The starting design is an antibody Fv directed at a bacteriophage protein from Burkholderiaceae.

Target sequence: MLPNRLNSRIADVICQTIAEERSAADTTSPAWRERCEVAQVAMFTDSDRRIFLSSIAHRRGEAAANALEQSADALRTQAIFKLARKPS

Starting design: VH: DVQLKQSGPGLVQPSQSLSITCTVSGFSLTSFAVHWVRQSPGKGLEWLGVIFANGNTKYNAAFISRLTISKDNSKSQVFFKMNSLQANDTGIYYCGREGMIPAFDYWGQGTSVTVSS VL: DIQMTQTTSSLSASLGDRVTISCRASQDVGNWLNWYQQKPDGTVKLLIYYESILQSGVPSRFSGSGSGTDYSLTISNLEQEDIATYFCQQYLSIPWTFGGGTKLEIK

With each chain numbered sequentially, the heavy-chain loops sit mainly against target Arg22 to Thr28, where a helix runs into a loop, and CDR-H3 also reaches target Cys15 and Cys36. The light chain covers target Thr28, Arg33, Glu37, Phe52 and Arg59. All structures and binding effects here are computed, not measured.

Heavy-chain Phe52 rests on target Asp26 and Thr28, and light-chain Asn31 hydrogen-bonds to target Arg59. Is binding enhanced by heavy-chain Phe52Arg/light-chain Asn31Glu?

Prediction: No, greatly diminished. The mutant has no reliable pose, so contacts cannot explain why two seemingly complementary charges fail.

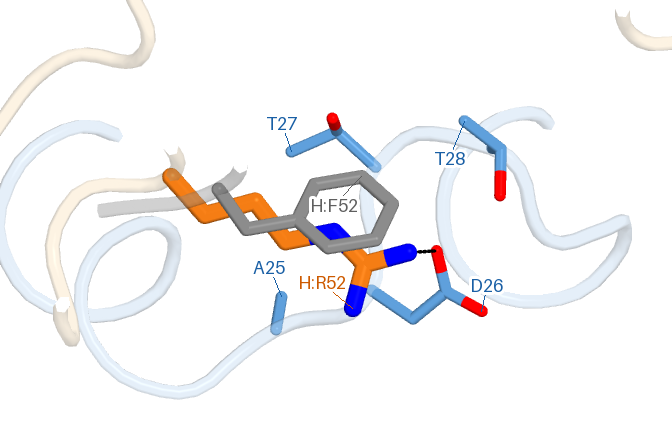
Heavy-chain Phe52Arg by target Asp26 and Thr28, with the old side chain gray, the new orange and target residues blue. Dashes in these pictures mark polar contacts in a single prediction; a bond that most other predictions lack is treated as absent in the text.

Heavy-chain Pro102 touches target Cys36, while light-chain Tyr50 hydrogen-bonds to target Glu37 and lies against target Phe52. Is heavy-chain Pro102Leu/light-chain Tyr50Phe worse at binding than the incumbent, the best design so far?

Prediction: Yes, far worse. No dependable placement emerges. Losing either proline's rigidity or tyrosine's hydroxyl could be responsible.

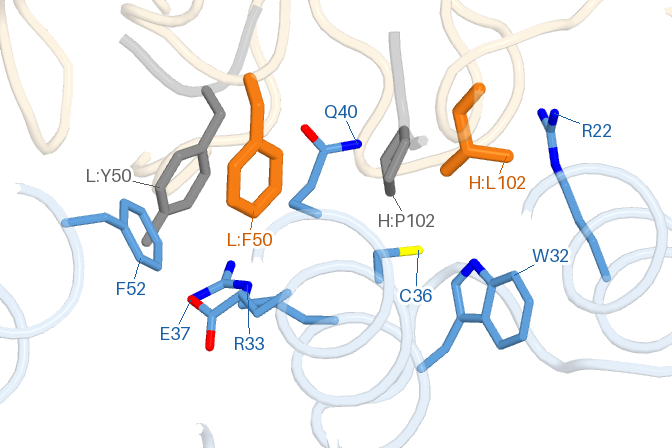
Heavy-chain Pro102Leu/light-chain Tyr50Phe with target Cys36, Glu37 and Phe52.

Heavy-chain Glu98, in CDR-H3, hydrogen-bonds to target Thr27. Is Glu98Asp affinity-enhancing, affinity-reducing or neutral?

Prediction: Affinity-enhancing, and the mutant becomes the incumbent. Aspartate keeps the bond, and its shorter side chain may hold the carboxylate in place at less cost in flexibility.

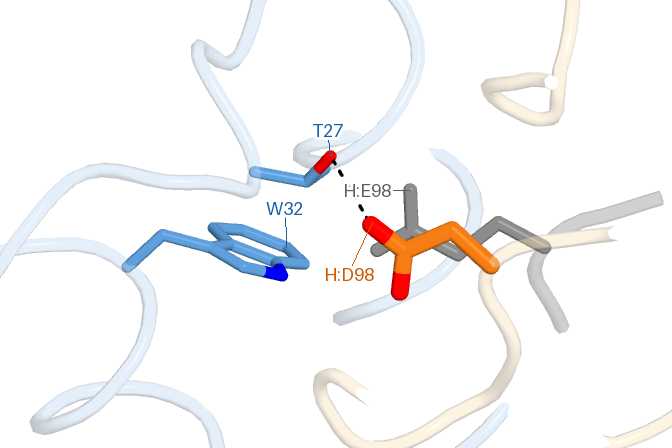
Heavy-chain Glu98Asp with target Thr27 and Trp32.

Heavy-chain Thr30 grazes target Ser23, as light-chain Gly30 does target Arg59. Does heavy-chain Thr30Pro/light-chain Gly30Leu strengthen, weaken or preserve binding?

Prediction: Weakens it greatly, by this estimate. The antibody docks differently, with the leucine against target Arg33 and Cys36 and the proline lacking a lasting contact. Adding proline or removing glycine may distort a loop.

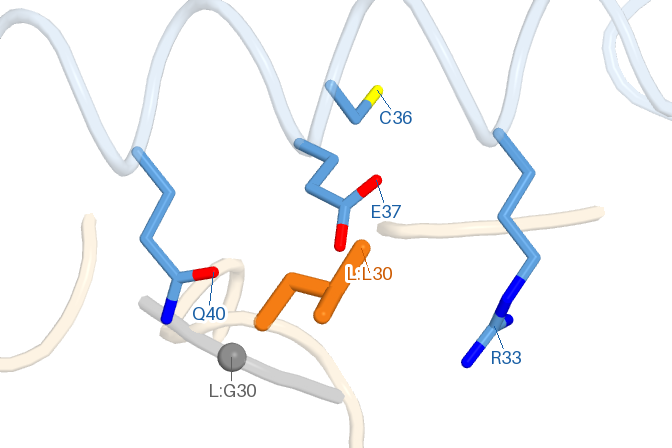
Light-chain Gly30Leu by target Arg33 and Cys36, with the old binder laid onto the new pose.

Light-chain Ile94, in CDR-L3, leans on target Thr28. Is binding enhanced by Ile94Tyr?

Prediction: No, sharply diminished. No convincing pose remains, perhaps because the ring is too large to fit beside the target loop.

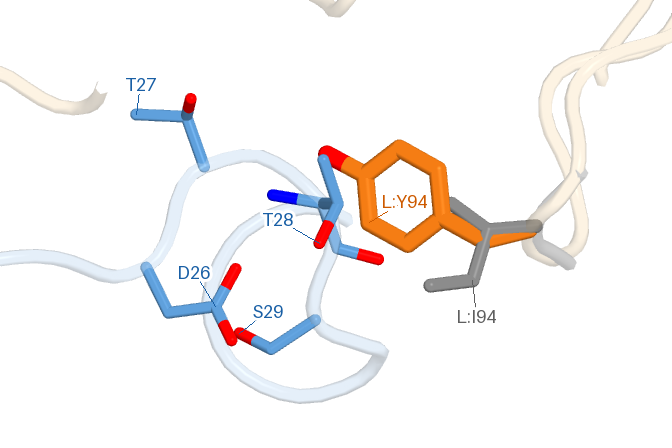
Light-chain Ile94Tyr, laid onto the earlier pose, by target Asp26 to Ser29.

Heavy-chain Asp98 bonds to target Thr27, and light-chain Asn31 now only skims target Ser55, Ile56, Arg59 and Arg60. Does heavy-chain Asp98Ser/light-chain Asn31Gln bind worse than the incumbent?

Prediction: Yes, much worse. Glutamine meets target Ile56 and hydrogen-bonds to Arg60, but serine scarcely reaches Thr27. The lost carboxylate bond is a plausible cause, though neither mutation is tried alone.

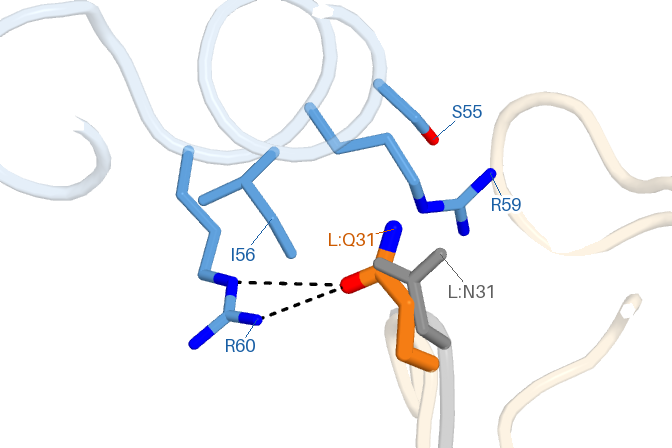
Light-chain Asn31Gln with target Ile56 and Arg60.

Heavy-chain Met100 nestles against target Cys15 and Ile18. Is Met100Leu affinity-enhancing, affinity-reducing or neutral?

Prediction: Neutral, so methionine stays. Leucine only brushes target Cys15, Arg22 and Cys36, which suggests that close packing here contributes little.

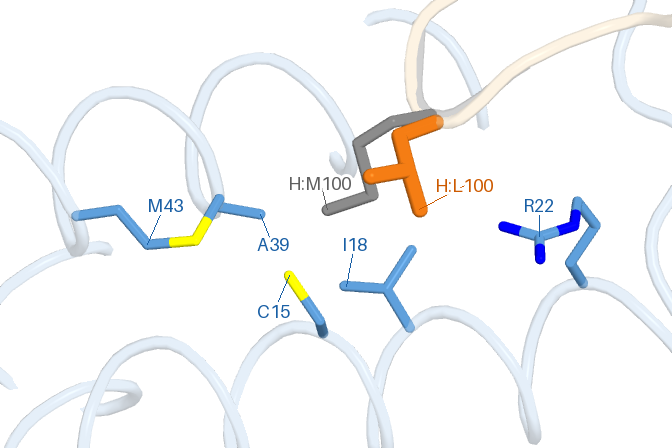
Heavy-chain Met100Leu with target Cys15, Ile18 and Arg22.

Heavy-chain Ser31 makes a backbone hydrogen bond to target Arg22, and heavy-chain Phe52 covers target Asp26 and Thr28. Does Ser31Gln/Phe52Lys strengthen, weaken or preserve binding?

Prediction: Weakens it severely. Glutamine keeps the backbone bond, lysine forms a salt bridge with Asp26, and heavy-chain Asn54 gains a backbone-to-backbone bond with target Ser23. These contacts do not explain the loss.

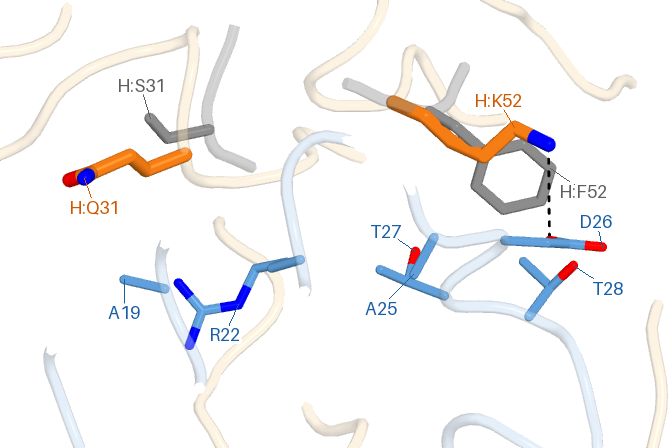
Heavy-chain Ser31Gln/Phe52Lys with target Arg22, Asp26 and Thr28.

Light-chain Trp96, in CDR-L3, also presses on target Thr28. Is binding enhanced by Trp96Asn?

Prediction: No, diminished. Asparagine holds no consistent contact, although heavy-chain Met100 picks up target Met43. The small polar side chain probably leaves a gap beside Thr28.

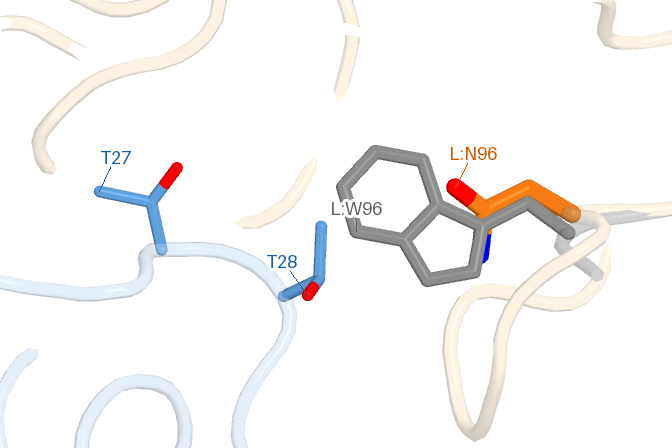
Light-chain Trp96Asn with target Thr27 and Thr28.

Heavy-chain Ile101 hardly reaches target Cys36 and Gln40, while light-chain Ile53 contacts target Phe44 and Phe52. Is heavy-chain Ile101Met/light-chain Ile53Met worse at binding than the incumbent?

Prediction: No, it's better, and both mutations join Asp98 in the incumbent. Heavy-chain Met101 settles against Cys36, light-chain Met53 keeps Phe44, and the backbones of heavy-chain Asn54 and target Ser23 hydrogen-bond. Unbranched methionine may follow these surfaces more easily, but the credit cannot be divided.

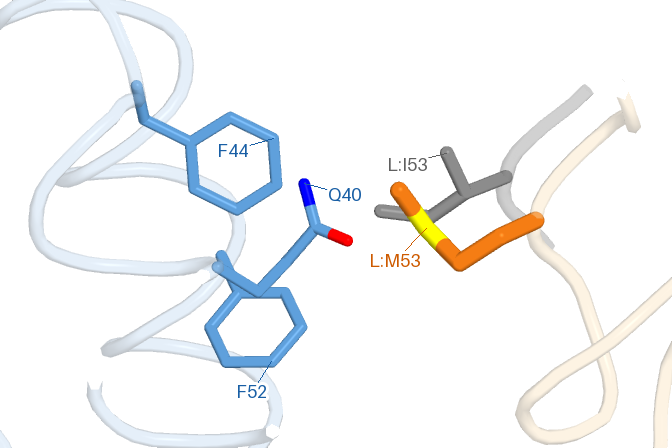
Light-chain Ile53Met with target Gln40, Phe44 and Phe52.

Heavy-chain Phe52, in CDR-H2, now spans target Asp26, Thr27 and Thr28. Is Phe52Asn affinity-enhancing, affinity-reducing or neutral?

Prediction: Neutral, and the incumbent stands. Asparagine touches Asp26 and hydrogen-bonds to the backbone and side chain of Thr27, which heavy-chain Ala33 now also contacts. These gains may offset the lost ring.

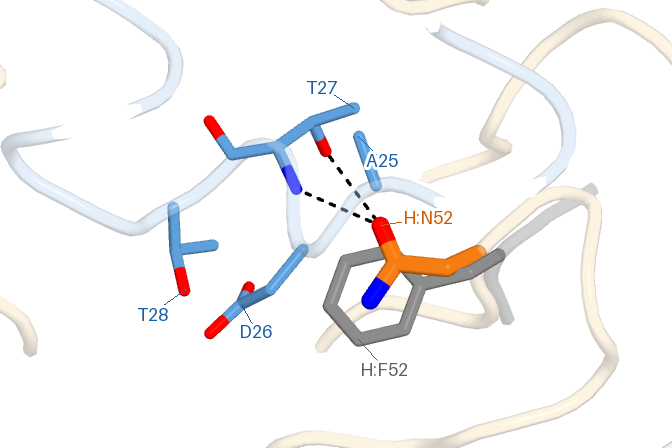
Heavy-chain Phe52Asn with target Asp26 to Thr28.

The backbone of light-chain Gly30 now bonds to target Arg59. Light-chain Tyr50 hydrogen-bonds to target Glu37 and Arg60 and lies against target Glu37 and Phe52. Does Gly30Leu/Tyr50Asn strengthen, weaken or preserve binding?

Prediction: Weakens it greatly, by this estimate. In a different pose, leucine meets target Arg33 and Glu37, and both new residues bond to target Gln40. Both Gly30Leu mutants dock differently, which casts suspicion on the leucine without isolating it.

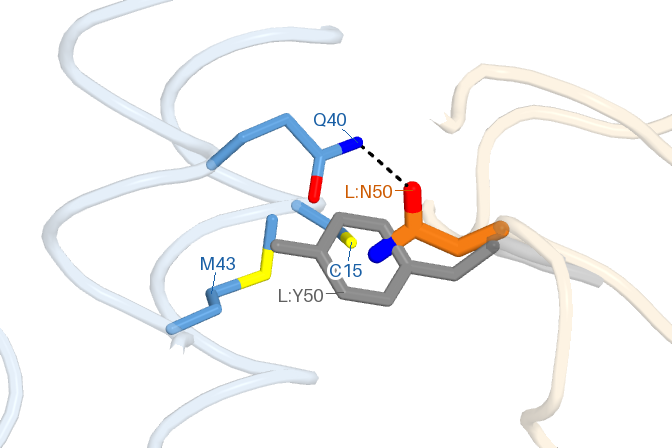
Light-chain Tyr50Asn by target Gln40 and Met43, with the old binder laid onto the new pose.

Heavy-chain Phe52 lies along target Asp26 to Thr28, and heavy-chain Met101 on target Cys36. Is binding enhanced by Phe52Trp/Met101Ile?

Prediction: No, greatly diminished. Tryptophan bonds to Thr27 and touches it and Thr28, while isoleucine merely grazes target Gln40. The pose shifts, and heavy-chain Asn54, Met100 and Pro102 lose their respective contacts with target Ser23, Cys15 and Cys36. The bulkier ring, the reversion or both may displace the heavy chain.

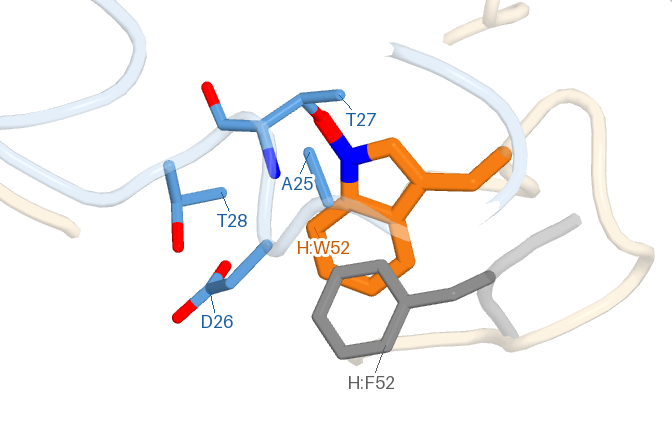
Heavy-chain Phe52Trp with target Asp26 to Thr28.

Heavy-chain Phe52Leu replaces the ring on that same target loop with a smaller hydrophobic group. Is it affinity-enhancing, affinity-reducing or neutral?

Prediction: Neutral, so phenylalanine stays. Leucine contacts only target Asp26, and heavy-chain Lys58 regains a hydrogen bond to target Thr28. An aromatic ring appears dispensable here.

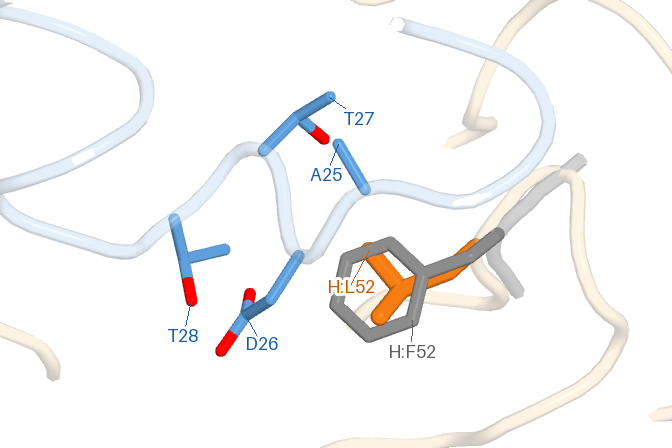
Heavy-chain Phe52Leu with target Asp26 to Thr28.

Heavy-chain Phe52Lys, on its own, puts a positive charge where the ring meets target Asp26 to Thr28. Is this mutant worse at binding than the incumbent?

Prediction: Yes, far worse. Lysine forms a salt bridge with Asp26. Heavy-chain Lys58 and Met101 gain target Thr28 and Glu37 respectively, and light-chain Tyr50 gains target Ile56, but light-chain Gly30 loses its bond to target Arg59. Since uncharged asparagine and leucine are tolerated, the likely cost is partly burying a second positive charge near Lys58.

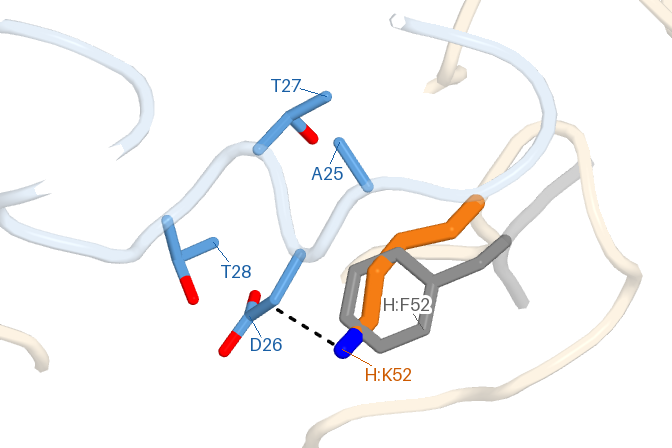
Heavy-chain Phe52Lys with target Asp26 to Thr28.

The best design overall carries heavy-chain Glu98Asp/Ile101Met and light-chain Ile53Met. It is predicted to bind far better than the start, with a confidently modelled interface.

Final design: VH: DVQLKQSGPGLVQPSQSLSITCTVSGFSLTSFAVHWVRQSPGKGLEWLGVIFANGNTKYNAAFISRLTISKDNSKSQVFFKMNSLQANDTGIYYCGRDGMMPAFDYWGQGTSVTVSS VL: DIQMTQTTSSLSASLGDRVTISCRASQDVGNWLNWYQQKPDGTVKLLIYYESMLQSGVPSRFSGSGSGTDYSLTISNLEQEDIATYFCQQYLSIPWTFGGGTKLEIK

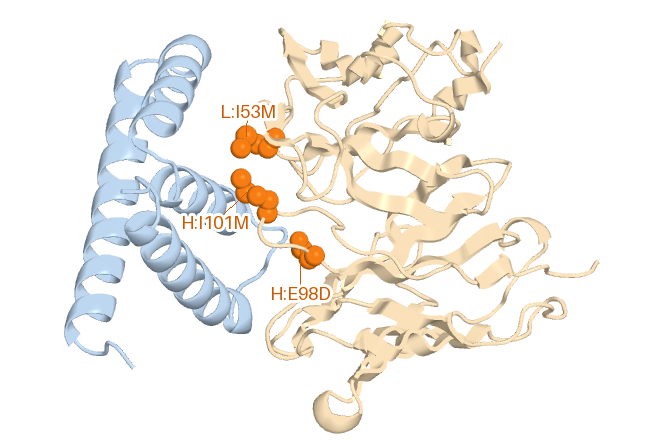
The final complex, target pale blue and binder pale orange, with side chains that differ from the start as orange spheres.

Against this target's Asp26 to Thr28 loop, the predictions favor a short acid at heavy-chain 98 for Thr27, with light-chain Ile94 and Trp96 against Thr28 and heavy-chain Lys58 paired with Asp26. Heavy-chain 52 suits an uncharged residue such as phenylalanine, leucine or asparagine.

Elsewhere they favor methionines at heavy-chain 101 and light-chain 53, introduced together, facing target Cys36 and Phe44. Light-chain Trp32, Tyr50 and Tyr91 supply aromatic packing around target Arg33 and Glu37, and heavy-chain 100 accepts methionine or leucine.

They disfavor a positive charge at heavy-chain 52, tyrosine at light-chain 94 and asparagine at light-chain 96. On the evidence of paired mutations only, light-chain Gly30 and Tyr50 and heavy-chain Pro102 are also best kept.